# Antibody Fv design against a bacterial HTH luxR-type domain-containing protein

Target sequence: MQRPKLADAYARLTRRERQVLAWVAEGKTNAEIGHILETSTRTIAKHLEHIFEKLGVESRTAAARVVFEMRPKRDGRSRNPRKGSTRKRRP

Starting Fv, numbered sequentially along each chain: VH: QVQLVQSGAEVKKPGSSVKVSCKSSGGWLLMTTVSWVRQAPGQGLDWMGGIATVDDKIAYAQKFQGRVTISADIFSNTAYMELNSLTSEDTAVYFCARLPLFLRNYGIEVWGQGTTVTVSS VL: QSALTQPPAVSGTPGQRVTISCSGSDSIIGSNSVNWYQQFPGTAPKLLIYSNNKRPSVVPDRFSGSKSGTSASLAISGLQSEDEAEYYCAAADRRSPIWVFGGGTQLTVL

Structure prediction before any mutation:
């Protein structure tokens, strides 16, 4: 999915759905997200159903991948991407 | 490591507007709060407002309500602050800061280098 | 002016222990975490203490923080000439982007 289409899909999520999706991408379970957002596990599952419909995905893994694809590229369409560099992650 | 790089210094006339950018590198702005803080010469830190990037929840200091607009674009990893109707009292260094979302344990607090805005006739 | 009150100035001599207070309300300090910042002229503020009493690894352990009721305190032991700077307390709301700074305290090392 290209970035403009990802931005449109993300924009259709409610504020609560964006919060839930972000925590899913952090690897949290529904119970953990419910605790963080002060709501029930069942409510989180309901939000995920709507998120899957709006993103056009069928799984948590696919939803998390959508978030990672939204992340700006490290080279950011740079003029000169570092080649062969062990540009280590910034710890 | 995360860095915030702000747009360059600006000289403005009274009554005009300024828009300062704050680009994050080495870390995504999602799941953070980006706040704007200014400091007039010889003065303390003056919080202007902030935005929670996950859901665009915004708060403005009452002093700036109506003159300031804060936004963030997670796709370009850049936050913005626009201040309108400038007066000489708005001459200051403007900082952006990237905070953990509502002081949770995700991410590291980082400050931009500051953007000097000078308002003079 | 500021919802967090700090003394405008404190002083000490090298080797001394000094403290900087930060007073607020229950809704600002009591309910929220307090951070402390060090600022040298012409630079951005630097985080010294977060979550009331926690220190980033790059900050020397002679800096410490505490919170009790509606007050917070920054302590600097073994005072050094390099500690001469402006110090700010700040509190961030845990449910919104609101961030409140104290008026700042100038520390002079005599």
């Amino acid at each position: 999915m290209q970035r403009p289409k990802l931005a449109d899909a993300y924009a259709r999520l409610t504020r609560r759905e964006r919060q839930v999706l972000a925590w899913v991408a952090e690897g949290k379970t529904n119970a953990e997200i419910g605790h963080i957002l002060e709501t029930s596990t069942r409510t989180i599952a309901k939000h995920l159903e709507h998120i899957f419909e709006k993103l056009g995905v069928e799984s948590r893994t696919a939803a998390a991948r959508v978030v990672f694809e939204m992340r700006p590229k490290r080279d950011g369409r740079s003029r000169n991407p570092r080649k062969g560099s062990t540009r280590k992650r910034r710890p | 490591q995360v860095q915030l790089v702000q747009s360059g210094a600006e000289v403005k006339k009274p009554g005009s507007s300024v828009k300062v950018s704050c680009k994050s590198s080495g870390g995504w702005l999602l799941m953070t709060t980006v706040s704007w803080v200014r400091q007039a010469p010889g003065q303390g830190l003056d919080w202007m407002g902030g935005i929670a990037t996950v859901d665009d929840k915004i708060a403005y200091a009452q002093k700036f309500q109506g003159r300031v607009t804060i936004s963030a674009d997670i796709f370009s990893n850049t936050a913005y602050m626009e201040l309108n109707s400038l007066t000489s009292e708005d001459t200051a260094v403007y900082f952006c800061a990237r905070l953990p979302l509502f002081l949770r344990n995700y991410g590291i607090e980082v400050w931009g280098q500051g953007t000097t805005v000078t308002v003079s006739s | 002016q500021s919802a967090l009150t700090q003394p405008p100035a404190v002083s000490g001599t090298p080797g001394q222990r000094v403290t900087i207070s930060c007073s607020g309300s229950d809704s600002i300090i009591g309910s929220n975490s307090v951070n402390w910042y060090q600022q040298f002229p012409g630079t951005a503020p630097k985080l010294l203490i977060y979550s009331n009493n926690k220190r980033p690894s790059v900050v020397p352990d002679r800096f410490s923080g505490s919170k009790s009721g509606t007050s917070a305190s920054l302590a600097i032991s073994g005072l050094q000439s390099e500690d001469e700077a402006e110090y700010y307390c700040a509190a961030a709301d845990r449910r919104s982007p609101i961030w409140v700074f104290g008026g700042g305290t100038q520390l002079t090392v005599l």

All structures and effects on binding were predicted by computer, and none was measured.

## CDR-H1 and the third loops

Trial 1 combined VH L30K + VL R95K. VH L30 had grazed target Y10 and V67, while VL R95 formed a salt bridge with target E38. With these mutations, predicted affinity fell. The variant could not be placed reliably on the target, and neither lysine could be blamed alone.

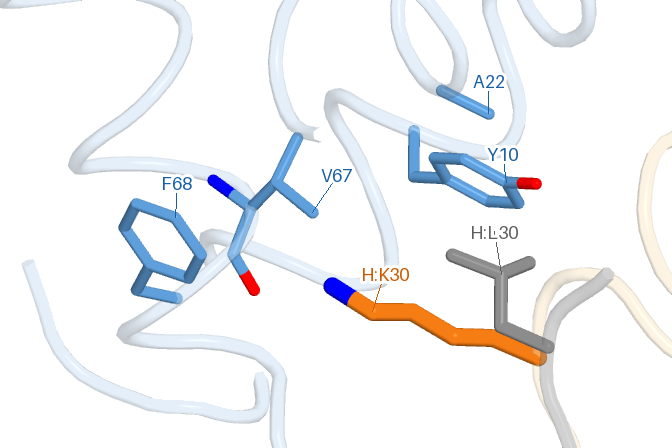
VH L30K is overlaid on the earlier pose near target Y10 and V67, with the old side chain gray, the new one orange and the target blue. Only one of the repeated predictions is pictured each time, with dashes for its possible hydrogen bonds; a bond that most other predictions lack is treated as absent in the text.

Trial 2 tested VH L30Y + VH R104F, putting aromatic rings in place of the same leucine and an arginine that rested against target I36. Were both made, the model predicted, recognition would deteriorate. No dependable pose emerged to explain why, and the starting Fv remained the working design.

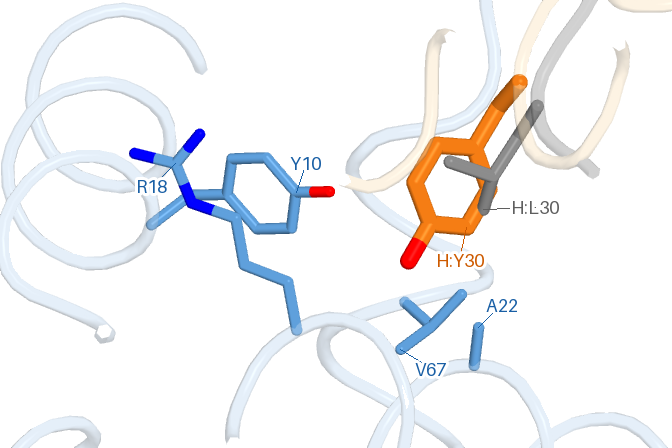
VH L30Y is overlaid on the earlier pose near target Y10, A22 and V67.

## In and around CDR-H1 and CDR-H2

Trial 3 made VH T53A, at a residue with no lasting target contact. The computed consequence was better binding, and the mutation entered the working design. The alanine made no steady contact either, so any benefit was presumably indirect, perhaps through the shape of CDR-H2.

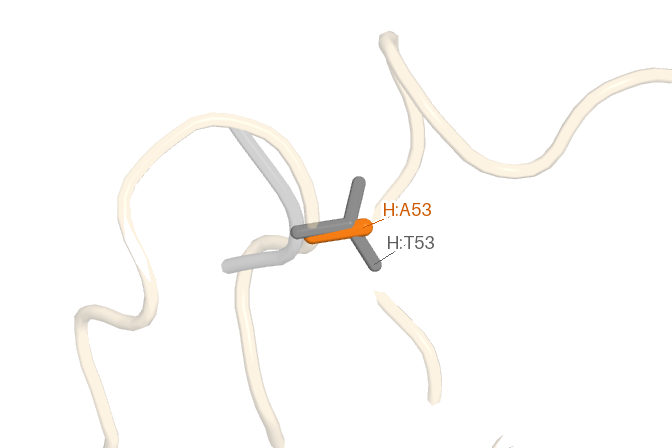
VH T53A is shown with no target residue close enough to draw.

Trial 4 introduced VH W28D, replacing a tryptophan that lay against target V67, M70, R71 and P72. In this binder, the mutation sharply reduced predicted binding and left the pose uncertain. A small, charged aspartate probably could not cover this largely nonpolar patch as the broad indole ring had.

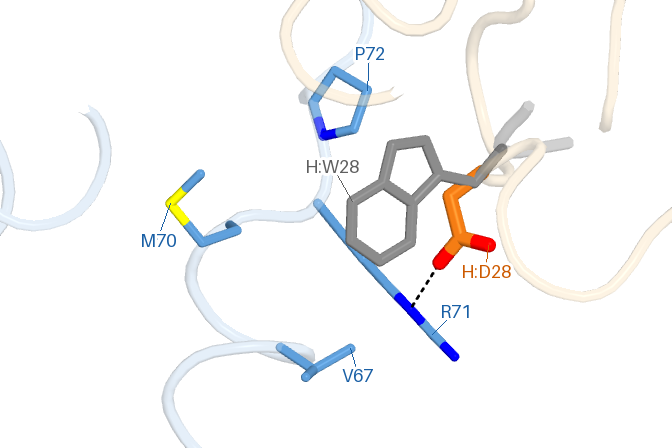
VH W28D is shown with target V67, M70, R71 and P72.

Trial 5 paired VH G26T + VH V54W. The glycine had no stable contact, whereas the valine packed against target R18 and Q19 and made a backbone hydrogen bond with target Y10. With this pair, modelled affinity fell steeply. No trustworthy pose remained. Tryptophan may have crowded the valine's site, although its effect was not isolated.

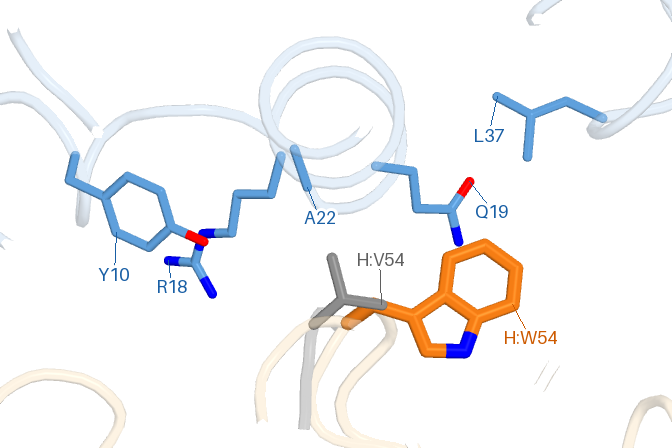
VH V54W is shown with target Y10, R18 and Q19.

Trial 6 combined VH W28D + VH L103F, adding to the earlier tryptophan replacement a change at a CDR-H3 leucine that brushed target W23. Should both be made, recognition was expected to deteriorate. The pose was unresolved, but the loss was milder than with VH W28D alone, suggesting that phenylalanine partly compensated.

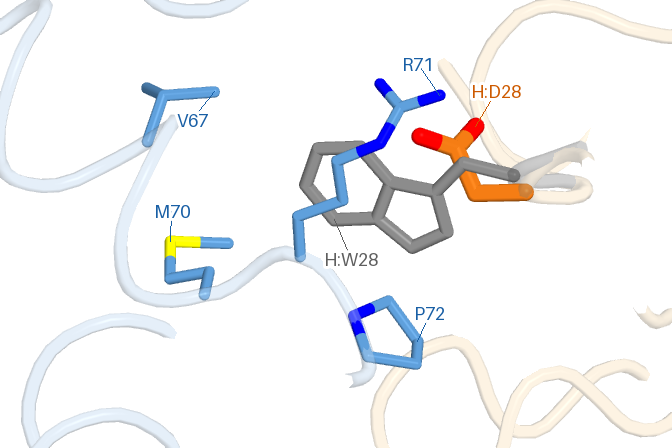
VH W28D is overlaid on the earlier pose beside target V67, M70, R71 and P72.

Trial 7 tested VH V54S + VL R95N. The valine sat against target R18 and Q19, while the arginine by now only skimmed target E38. The predicted consequence was much worse binding, without a reliable pose. Since the VL contact was marginal, loss of the valine's nonpolar packing seemed the likelier cause.

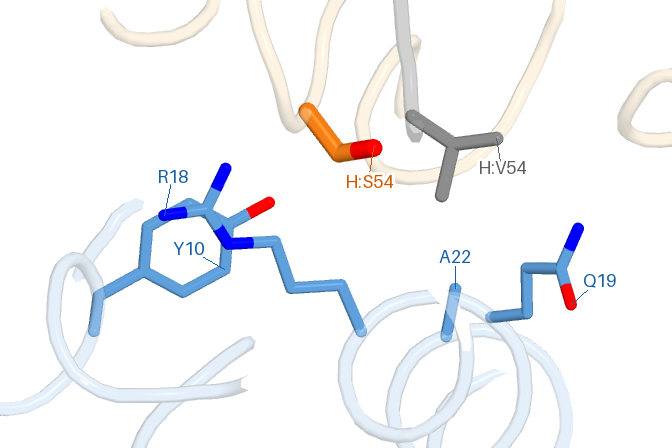
VH V54S is shown with target Y10, R18 and Q19.

Trial 8 changed that valine alone, through VH V54Y. In this binder, the mutation greatly reduced computed binding, and no convincing pose was found. The site beside target Y10, R18 and Q19 apparently suited a compact side chain better than a large ring.

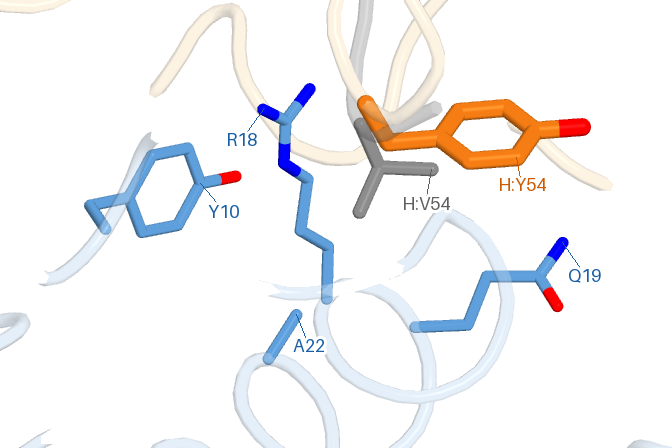
VH V54Y is shown with target Y10, R18, Q19 and A22.

Trial 9 made VH D55E + VH L101T. The aspartate packed against target R15, shared a backbone hydrogen bond with it and hydrogen-bonded to target Q19; the leucine just reached target W23. With these mutations, predicted affinity dropped sharply, and the new contacts could not be established. Glutamate kept the charge, so its extra length may have spoiled the fit, though the threonine could also have contributed.

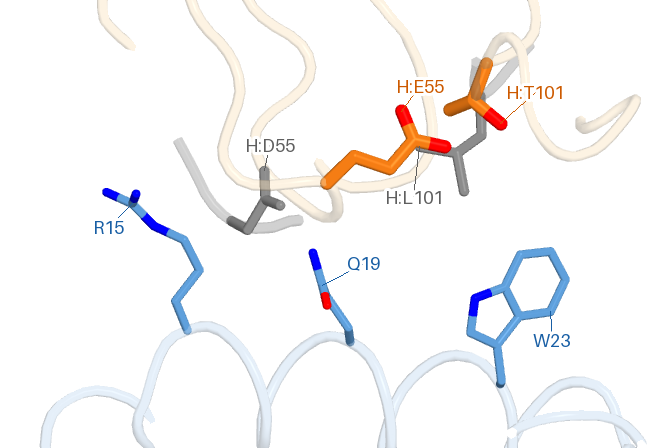
VH D55E + VH L101T is overlaid on the earlier pose near target R15, Q19 and W23.

Trial 10, VH D55G + VL R95V, removed the same aspartate and the arginine bordering target E38. Were both made, recognition was predicted to deteriorate severely. The pose was again uncertain. Glycine plausibly gave up side-chain contacts with target R15 and Q19 and loosened the loop. The working design still carried only VH T53A.

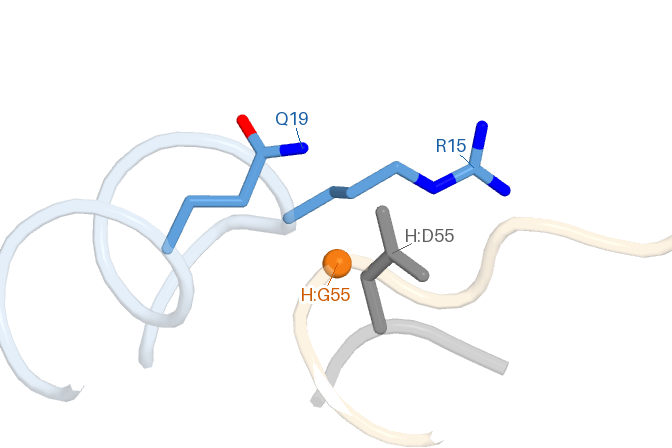
VH D55G is shown with target R15 and Q19.

## The flanks of CDR-H2 and the third loops

Trial 11 combined VH K57Q + VH L103Y. The lysine had no persistent contact, and the leucine lightly touched target W23. The modelled consequence was improved binding, and both mutations were kept. In a shifted pose, VH Y103 packed against target I36 and L37, and VH R104 against target W23, while VH Q57 found no steady partner. The tyrosine's reach to a nonpolar surface offered a likely explanation, but the mutations were not tested separately.

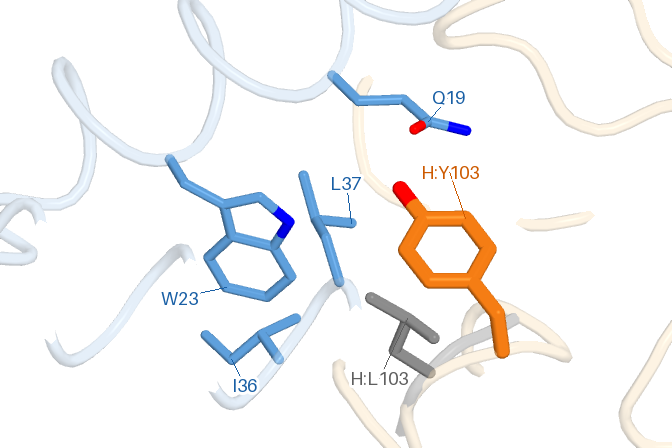
VH L103Y is shown near target W23, I36 and L37, with the old binder overlaid on the new pose.

Trial 12 introduced VH A52R at another position without steady contact. In this binder, the mutation reduced predicted binding. The arginine only grazed target Q19, and the pose moved: VH V54 gained packing against target R18, VH F102 met target W23 and K28, and VH R104 lost its packing against target W23. These mixed changes did not clearly explain the decline.

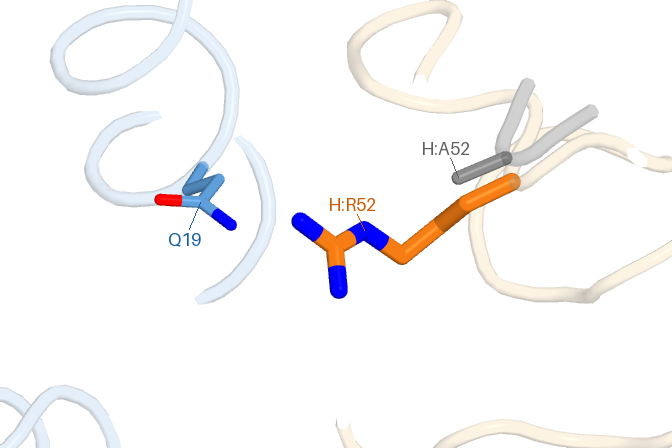
VH A52R is shown with target Q19.

Trial 13 tested VH A52R + VL W99A; neither original residue touched the target consistently. With this pair, computed affinity rose, and both joined the working design. VH R52 again grazed target Q19, and VL A99 had no lasting contact. As the pose shifted, VH M31 gained packing against target E26 and VL R95 against target E38, while VH R104 eased away from target W23. Comparison with trial 12 showed that VL W99A helped in the presence of VH R52, perhaps by giving the loops room to rearrange.

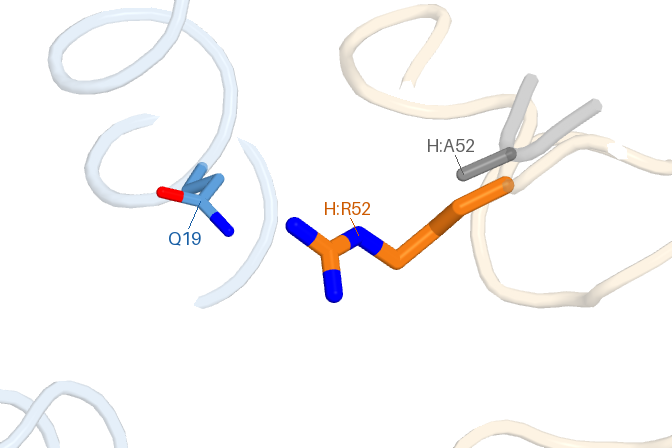
VH A52R from the paired variant is shown with target Q19.

## Across the VH loops

Trial 14 made VH G26Y, where glycine now lay just within reach of target R74. Should it be made, recognition was expected to worsen. The tyrosine did pack against target R74, but losing glycine's backbone freedom may have cost more than that contact supplied.

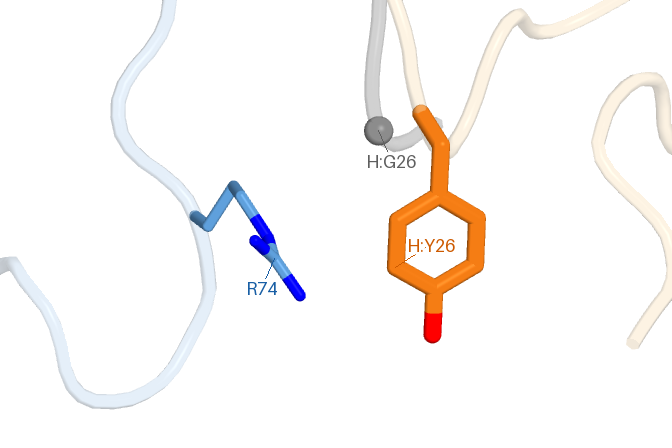
VH G26Y is shown with target R74.

Trial 15 paired VH M31A + VH L101V. The methionine covered target A22, W23 and E26, and the leucine also rested on target W23. The predicted consequence was far weaker binding, with no dependable pose. Shortening both side chains probably stripped away nonpolar packing around that tryptophan.

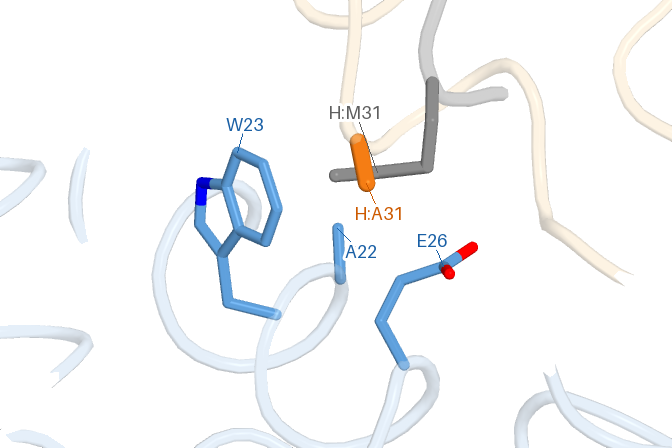
VH M31A is shown with target A22, W23 and E26.

Trial 16, VH M31L + VH R104S, changed the same methionine and an arginine that brushed target W23 and E26. In this binder, the pair boosted modelled binding and was carried forward. VH L31 kept the methionine's contacts, and VH S104 packed against target W23. VH Y103 gained a hydrogen bond to target H35 and a backbone hydrogen bond with target K28, and VH V54 regained packing against target R18. VH Y106 lost a hydrogen bond to target E26, and VL R95 its packing against target E38. The smaller serine may have let CDR-H3 settle more closely, although neither mutation could be credited alone.

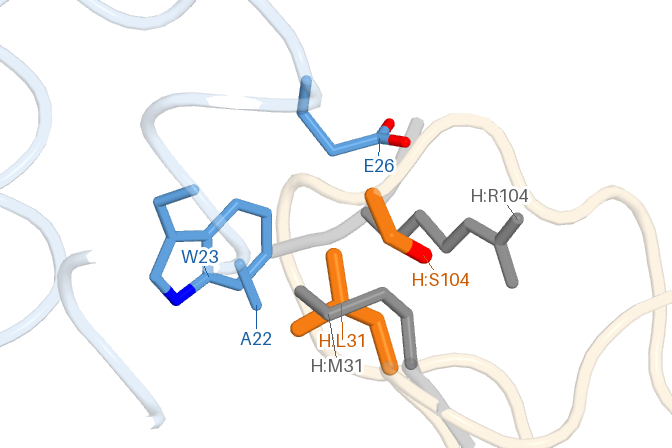
VH M31L + VH R104S is shown with target A22, W23 and E26.

Trial 17 combined VH D55E + VH D56Q. The first aspartate engaged target R15 and Q19, and the second formed a salt bridge with target R18. With these mutations, predicted affinity fell greatly, and the Fv could not be placed with confidence. Lengthening one acid and neutralizing the other probably disturbed their match to this basic patch.

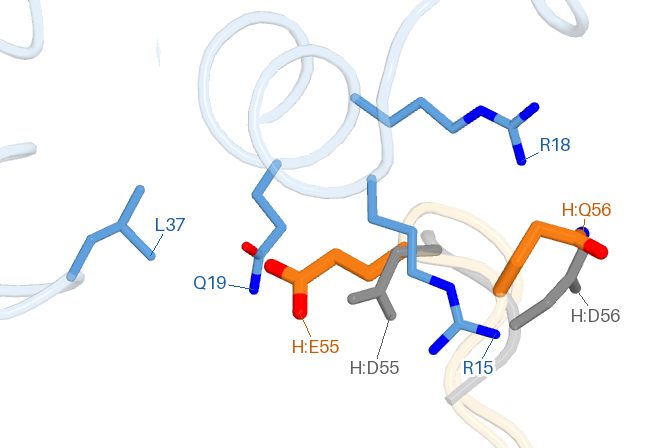
VH D55E + VH D56Q is overlaid on the earlier pose near target R15, R18 and Q19.

Trial 18 tested VH L31I + VH V54K. The leucine lay against target A22, W23 and E26, and the valine engaged target Y10, R18 and Q19. Were both made, the model predicted, recognition would deteriorate severely. No reliable pose emerged. A long, positive lysine beside target R18 was a plausible cause, though isoleucine's different branching might also have mattered.

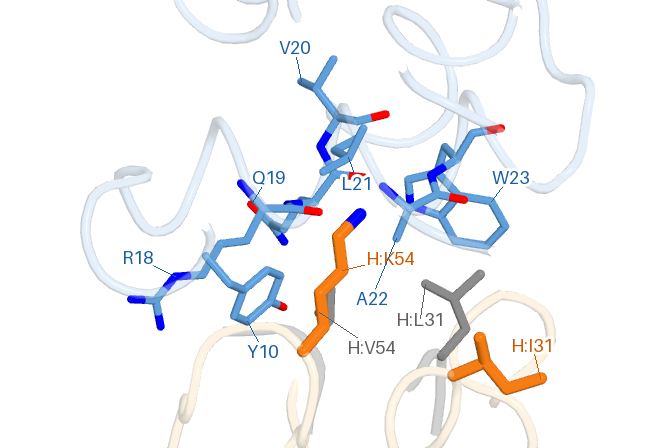
VH L31I + VH V54K is overlaid on the earlier pose near target Y10, R18, Q19, A22 and W23.

## The whole interface

The best design came from trial 16 and was predicted to bind far better than the starting Fv, with a confidently modelled interface. It carried VH M31L + VH A52R + VH T53A + VH K57Q + VH L103Y + VH R104S + VL W99A.

Final sequence: VH: QVQLVQSGAEVKKPGSSVKVSCKSSGGWLLLTTVSWVRQAPGQGLDWMGGIRAVDDQIAYAQKFQGRVTISADIFSNTAYMELNSLTSEDTAVYFCARLPLFYSNYGIEVWGQGTTVTVSS VL: QSALTQPPAVSGTPGQRVTISCSGSDSIIGSNSVNWYQQFPGTAPKLLIYSNNKRPSVVPDRFSGSKSGTSASLAISGLQSEDEAEYYCAAADRRSPIAVFGGGTQLTVL

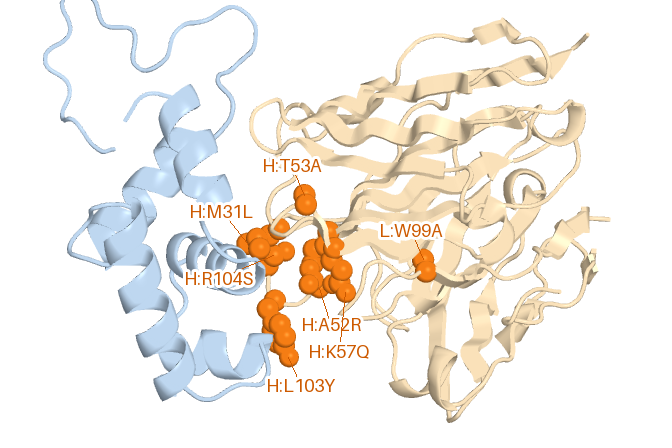
The final complex is shown with the target pale blue, the Fv pale orange and side chains that differ from the start as orange spheres.

The predictions favored an interface carried by VH. A broad aromatic side chain, VH W28, covered target V67, M70, R71 and P72. Framework residues, never varied, extended that surface: VH I74 met target Y10, VH F75 lay against target L6, A7, Y10 and M70, and VH N77 touched target P72. Around target R15, R18 and Q19, the preferred arrangement was compact, nonpolar VH V54 followed by the short acids VH D55 and D56. Around target W23, it was leucine-sized side chains at VH 31 and 101, a small serine at VH 104, and a tyrosine at VH 103 able to pack against target I36 and hydrogen-bond to target H35.

The predictions disfavored aspartate at VH 28, tyrosine at VH 26, and VH A52R without VL W99A. They also went against variants with bulky, polar or charged residues at VH 54, replacements for VH L30 or the CDR-H2 aspartates, or shortened side chains at VH 31 and 101, although most of that evidence came from paired mutations.